The target is the bacterial putative regulatory protein E3J42_01890, or possibly one domain of it: MSTELVHVGFGNIVAINKVVAVVLPGSAPIKRMMQAGKSKELLVDLTSGRKPKAVLVMDSGHIVLVAIGPETIAGRLAASRRIEAKKA

The starting design is a 69-residue minibinder: QRLAEEFARQLAENGGIVRLELPGGQIMYINAESPRAEELLRQMIEDGDFSPESRRILEAALEAVRRYQ

Co-folded model of the target and the binder:
Amino acid sequence: MSTELVHVGFGNIVAINKVVAVVLPGSAPIKRMMQAGKSKELLVDLTSGRKPKAVLVMDSGHIVLVAIGPETIAGRLAASRRIEAKKA
Amino acid sequence: QRLAEEFARQLAENGGIVRLELPGGQIMYINAESPRAEELLRQMIEDGDFSPESRRILEAALEAVRRYQ
């Protein structure tokens, strides 16, 4: 089993193996994705009212907004992969 | 193409994670370990909102992800 939880700020955690993509929120295609997710009640806002810095596209179809940058989240994902490789 | 080979190297080095830089400052990290990564990339390519240059980058990433999986 490779389920690992990653902190995304404000006490929130996300299962690392369920993240499909991490993207910046500012471009028009991503804004449309966020709006579509909101309309379908699949948008999860974990920013605690702060400005979103990254958008996580989840395996379940959920769109998750976080106030941590995409580089930070991707670094945490990559680090968990290295830890798993070392345990081999 | 060379870009797809660079993405393949990133996937090998970073445990299945590739970083895409798109025109306009968009940055994406794709988790090729996810079974839905290919589908997401295909949807982005087909949706038409990305520029031709962005689409080319997404296509190269799709090729690398398909080979990784």

The site centers on a target strand, V20 to V23, which the binder's second strand pairs with through backbone hydrogen bonds. On one side lies a helical stretch of the target running from P70 to R82; on the other are its P29, I30, R32 and M33. A target loop carrying D59 sits near the start of the binder's second helix.

All structures and outcomes here are computed, and none has been checked by experiment. Each variant is compared with the reference, meaning the best design up to that point, and changes always refer to binder residues.

R36Q+D49E is predicted to render the binder neither more nor less potent at binding the target. In the second helix, Q36 keeps the arginine's hydrogen bond to the backbone of target D59 and also reaches target V20. In the binder's loop, E49 preserves the salt bridge to target R32 but leaves target P29. The polar interactions survive, which may explain the tie.

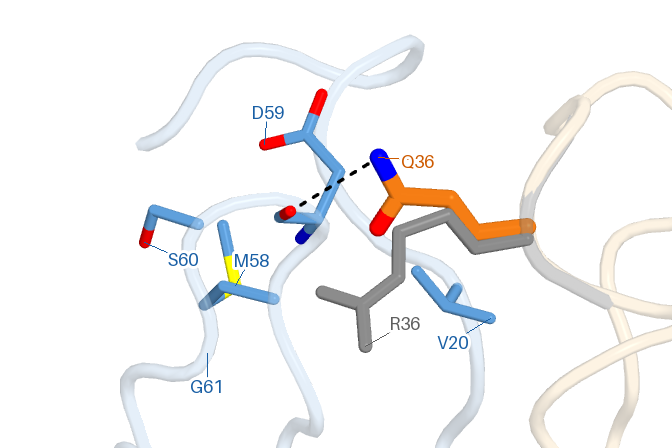
R36Q, with the old side chain in gray, the new one in orange and target V20, D59 and their neighbors in blue. Throughout, dashed lines are the polar contacts of just the one model drawn; the text counts only contacts that most of the models share.

Y29M+E33D greatly weakens predicted binding. Y29, on the pairing strand, lies across target P70, E71 and A74. Methionine reaches the same residues and adds target V22, while D33 and binder R19 gain salt bridges to target R81 and E71, respectively. Binder Q26 slips off target L24. The contacts hardly explain so large a drop, though a flexible chain may cover this surface less well than a flat ring.

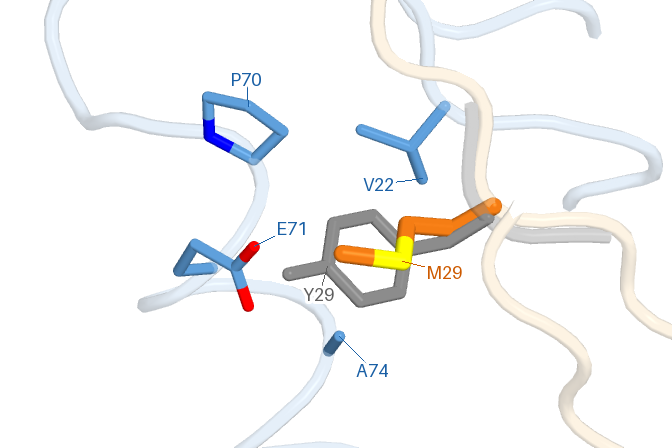
Y29M beside target V22, P70, E71 and A74.

D47S+D49N leaves the binder's modelled hold on the target about as it was. S47, in the second helix, makes no lasting contact, and neutral N49 stays against target P29 but gives up the salt bridge to target R32. Binder M44 settles against target M33. The lost charge pair seems dispensable, as solvent-exposed ones often are.

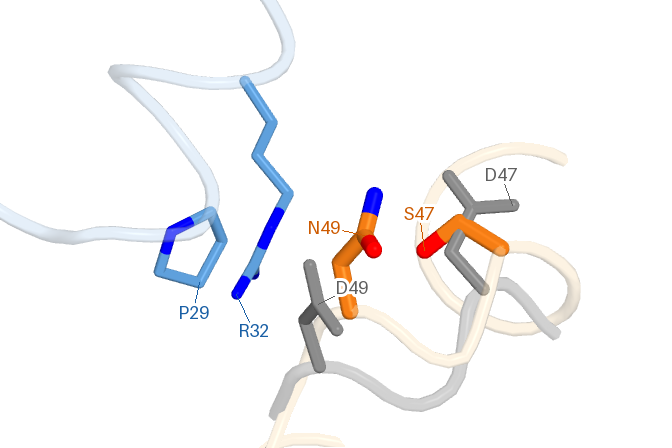
D47S and D49N near target P29 and R32.

Next to the reference, the A8L+E33R+D49G+F50Y variant is expected to bind about equally well. L8, in the first helix, stays clear of the target. R33 puts a positive charge beside target R81, G49 only grazes target P29 and R32, and Y50 takes over the phenylalanine's contact with that proline. Both loops appear tolerant of changes in charge.

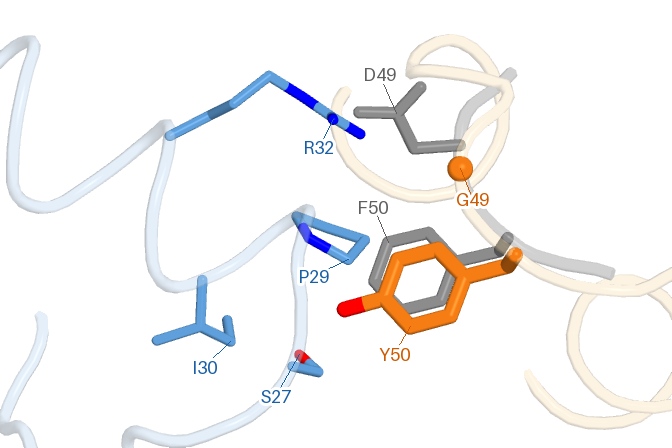
D49G and F50Y with target S27, P29, I30 and R32.

After Y29R+I30V, predicted binding is sharply reduced. R29 keeps the backbone pairing and forms a salt bridge with target E71, but no longer covers target P70. V30, like the isoleucine before it, just brushes target V20 and A21. Position 29 is the likelier cause, suggesting that a charge pair is a poor trade for a ring here.

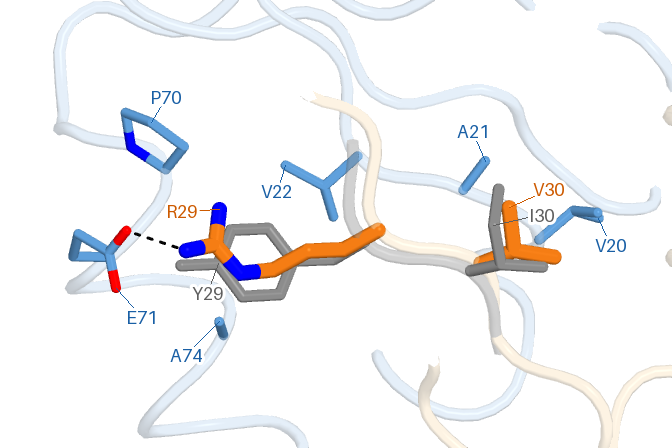
Y29R and I30V alongside target V20, A21, V22, P70, E71 and A74.

I27M+F50Y renders the binder no more or less potent in the prediction. On the pairing strand, M27 loses the backbone hydrogen bond to target L24, yet still leans on that leucine and extends to target P70. Y50 stays on target P29. The added nonpolar contact may offset the loosening at this end of the strand.

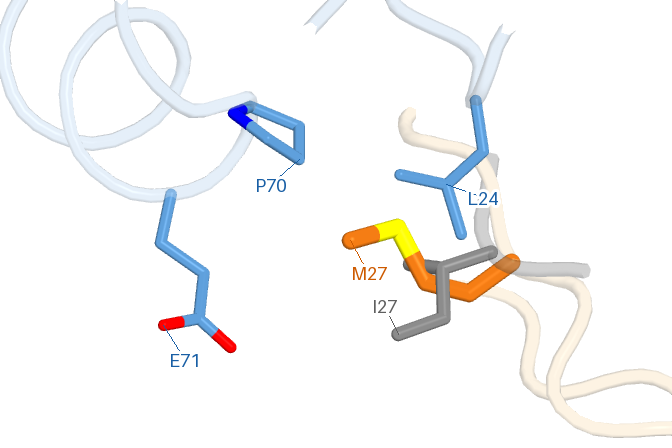
I27M next to target L24, P70 and E71.

Y29F+E33D has essentially no effect on computed binding. F29 keeps the tyrosine's contacts with target P70, E71 and A74, and the salt bridges seen with Y29M+E33D return. Those two variants differ only at position 29, so the earlier loss traces to methionine. In this background the ring seems to matter and its hydroxyl does not.

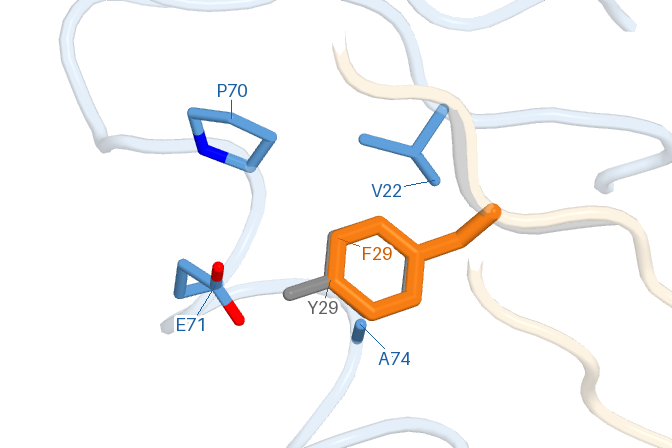
Y29F against target V22, P70, E71 and A74.

S34Q+M44F+D49G+F50Y leaves the predicted hold tighter, and this variant becomes the reference. The loop serine only rested against target V20; the longer Q34 also hydrogen-bonds to target D59 and the backbone of target N17. In the second helix, F44 lies against target I30 and M33, where methionine scarcely reached M33. D49G and F50Y appeared together in an earlier tie, so Q34 and F44 are the likelier contributors, though neither is isolated.

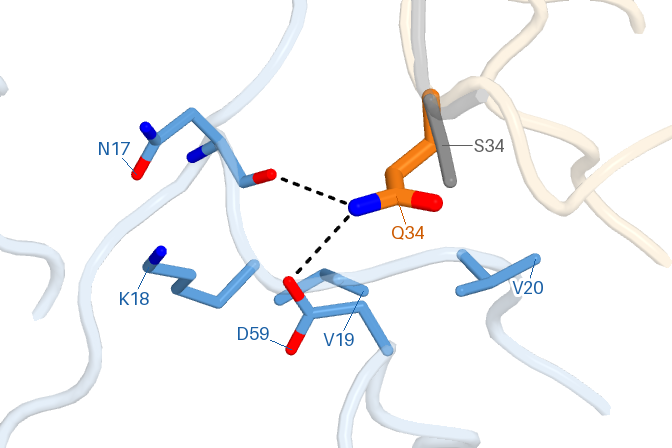
S34Q among target N17, K18, V19, V20 and D59.

Next to the new reference, the Q1S+I17V variant is predicted to bind better, and it is carried forward. Residue 1 is off the interface in either form. On the first strand, the smaller V17 keeps target L77 but leaves A78, while binder Y29 gains contact with target V22. Trimming the side chain may let the binder sit closer, although the two changes are not tested apart.

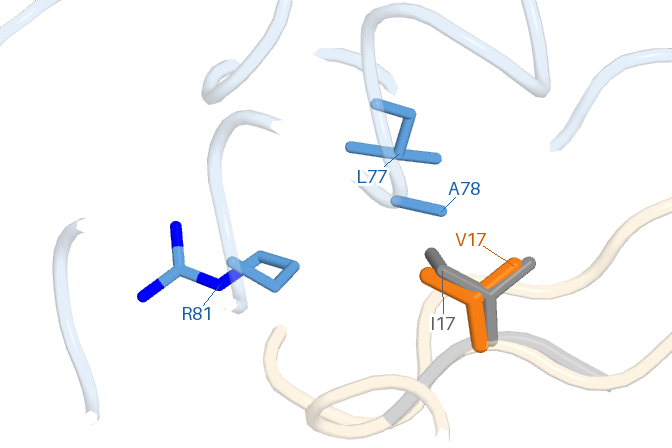
I17V facing target L77, A78 and R81.

Computed binding after L11M+R36E is essentially unchanged. Position 11, in the first helix, stays away from the target. E36 drops the hydrogen bond to the backbone of target D59 but touches that residue and target V20. Target R32 swaps a salt bridge with binder D47 for a hydrogen bond to the backbone of binder G48. These exchanges appear to balance.

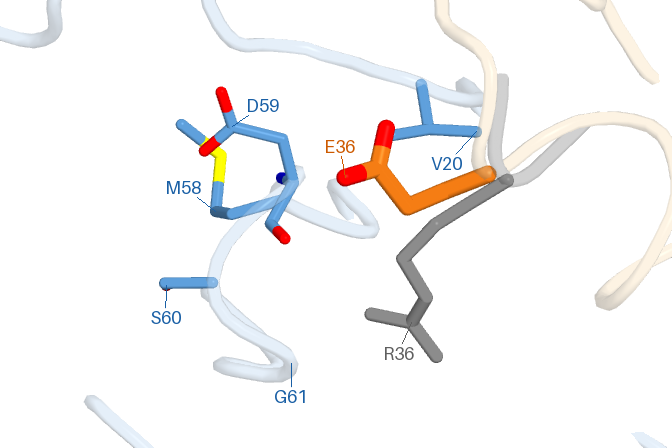
R36E near target V20 and the loop from M58 to G61.

R19F+Y29F is expected to render the binder far less potent. On the first strand, R19 only skimmed target E71, whereas F19 lands on target A74. F29 loses target P70 and E71 and touches I73 instead. Since F29 was tolerated earlier, a plausible reading is that the second ring pushes it out of place.

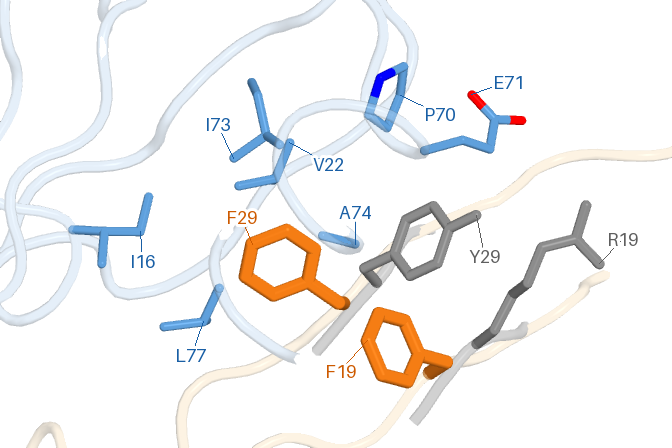
R19F and Y29F with target residues including V22, P70, E71, I73 and A74.

Y29F+A37F weakens modelled binding by a wide margin. F29 covers target P70, E71 and A74, but its side chain leaves target V22. F37, in the second helix, makes no more than the alanine's glancing contact with target V20. The contacts offer little explanation: the bulky F37 may fit poorly, or this reference may depend more on tyrosine than the starting design did.

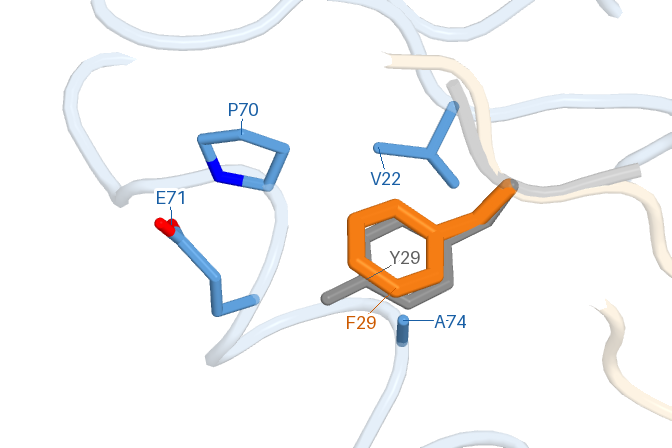
Y29F with target V22, P70, E71 and A74.

E33A+R36E leaves the hold tighter in the model, and both changes enter the reference. A33 still touches target R81, which binder V17 now reaches too, while binder Y29 leaves target E71. E36 meets target V20 and D59, and binder G48 bonds to target R32, as with L11M+R36E. That variant tied, which points to E33A, perhaps because a small side chain lets the arginine settle against the binder.

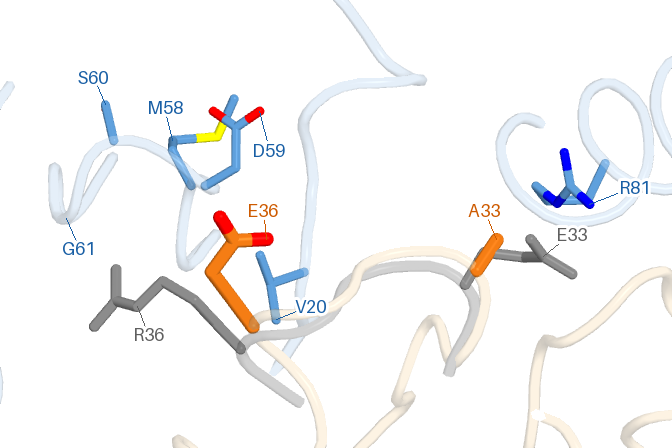
E33A and R36E with target R81, V20 and the loop around D59.

Next to the reference, the I30M+N31F variant is predicted to bind much worse. On the pairing strand, M30 gains firmer contact with target A21. F31 spreads over target V19 to V22, L77 and R81, but loses the asparagine's hydrogen bond to the backbone of target V19. Binder V17 comes off target L77, and binder A33 off R81. The ring probably crowds its neighbors while leaving a backbone group without a partner.

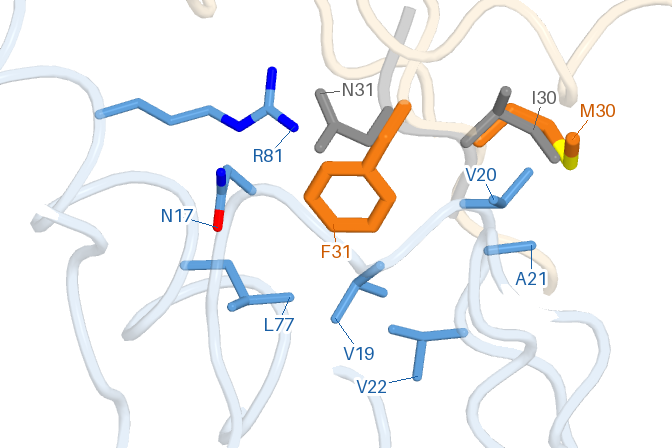
I30M and N31F amid target N17, V19 to V22, L77 and R81.

Binding after A33I+F44I is reduced, according to the prediction. I33 touches target R81 just as alanine does. I44 keeps target M33 but no longer reaches target I30, and the bond from binder G48 to target R32 disappears. Thinner coverage of this nonpolar patch is a reasonable explanation, though added bulk at position 33 could contribute.

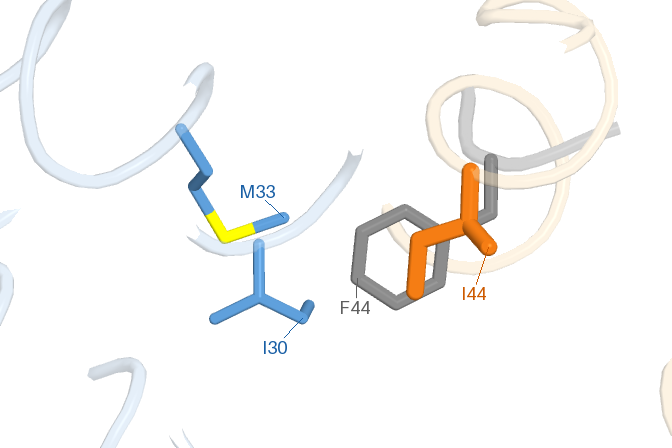
F44I beside target I30 and M33.

E13A+A37Q renders the binder less potent in the model. A13, in the first helix, gives up a faint contact with target R82. Q37 presses against target V20 and hydrogen-bonds to its backbone, while binder E36 loses that valine. Together with the A37F variant, this hints that position 37 has little spare room, although neither change is tested alone.

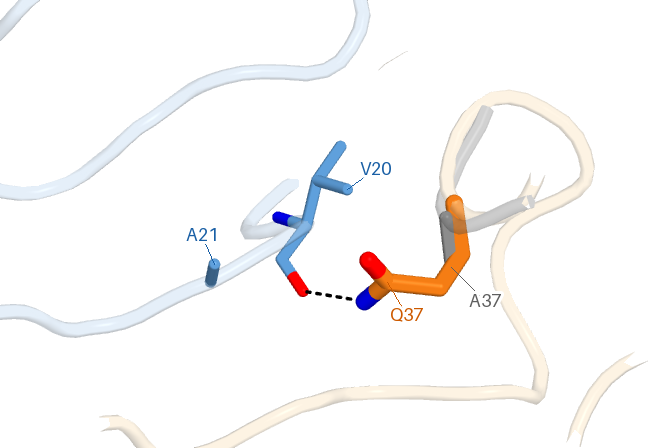
A37Q next to target V20 and A21.

E13I+Q26H+Y29R+A33L severely weakens predicted binding. I13 does not reach the target, H26 touches target S27 without the glutamine's hydrogen bond, and L33 stays on target R81, which loses its bond to the backbone of binder G15. R29 again pairs with target E71, at the cost of side-chain contact with V22 and P70. Blame cannot be assigned to one change, but the result echoes the earlier arginine variant.

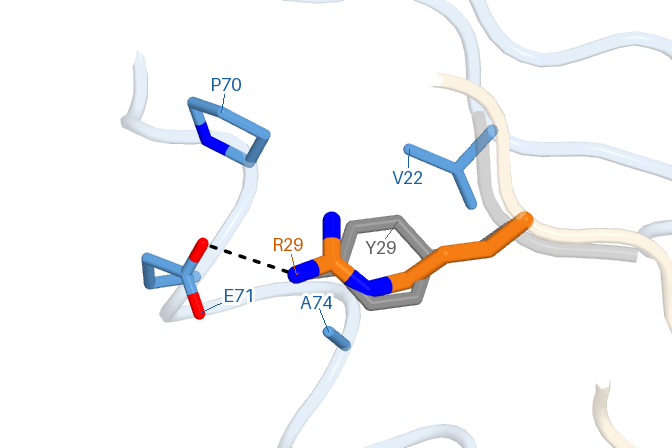
Y29R near target V22, P70, E71 and A74.

Q34S+G48P leaves the expected hold much as it was. S34 retains target V20 but loses K18 and the hydrogen bond to N17. Proline removes the loop's backbone bond to target R32, and binder D47 resumes its salt bridge there. Unless the changes cancel, Q34 contributes little here, which makes F44 the more plausible source of their shared gain.

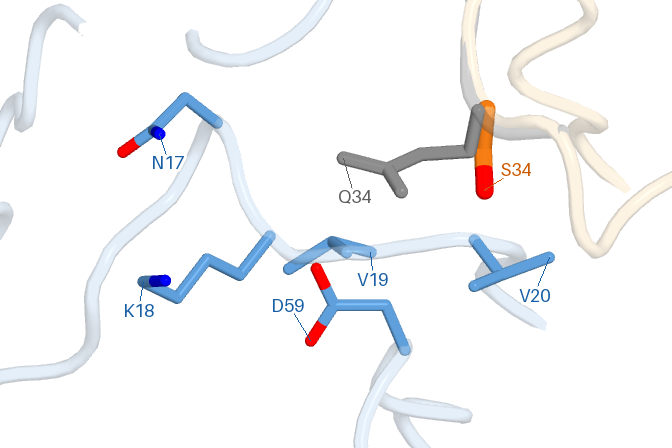
Q34S with target N17, K18, V19, V20 and D59.

Next to the reference, the M28K+E36W variant binds about equally well in the prediction. On the pairing strand, K28 lies against target V23 as methionine does, presumably using the nonpolar part of its chain. W36 keeps target V20 and leaves target D59, which binder Q34 now touches. Position 36 evidently accepts very different chemistries.

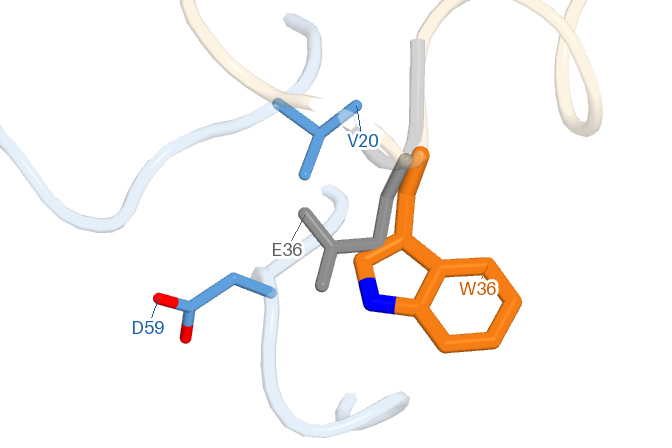
E36W beside target V20 and D59.

The best design overall carries Q1S+I17V+E33A+S34Q+R36E+M44F+D49G+F50Y. It is predicted to bind far better than the starting design, with a confidently modelled interface: SRLAEEFARQLAENGGVVRLELPGGQIMYINAAQPEAEELLRQFIEDGGYSPESRRILEAALEAVRRYQ

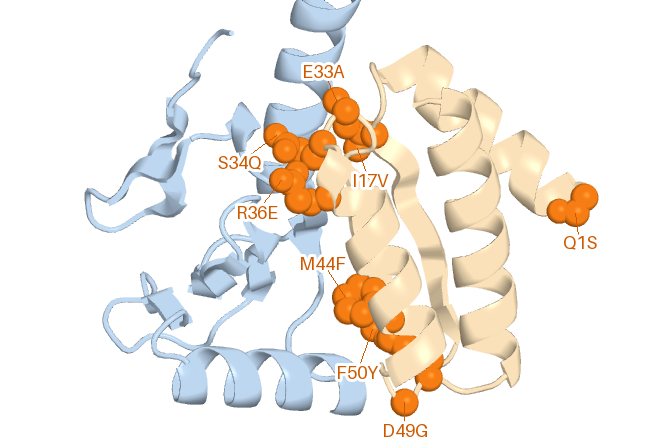
The whole final complex, with the target in pale blue, the binder in pale orange and the side chains that differ from the start as orange spheres.

For this target, the predictions favor a binder strand whose residues 27, 29 and 31 pair with the backbone of target L24, V22 and V20. Position 29 does best with an aromatic ring over target V22, P70 and A74, and tyrosine is the safest choice. Position 31 appears to suit a compact polar residue such as asparagine, which can bond to the backbone of target V19.

Around that strand, the favored designs have valine at 17 against target L77, A78 and R81, alanine at 33 beside R81, and a large nonpolar side chain, phenylalanine, at 44 over target I30 and M33. These preferences are inferred from combined changes. Binder positions 34, 36 and 47 to 50 are more forgiving, and salt bridges to target R32, E71 or R81 bring no evident predicted gain.

The predictions argue against methionine or arginine at 29 and, less certainly, against a ring at 19 or 31 and anything bulky at 37. Extra contacts seem to be of little use when they disturb the residues already seated along the target's strand and helices.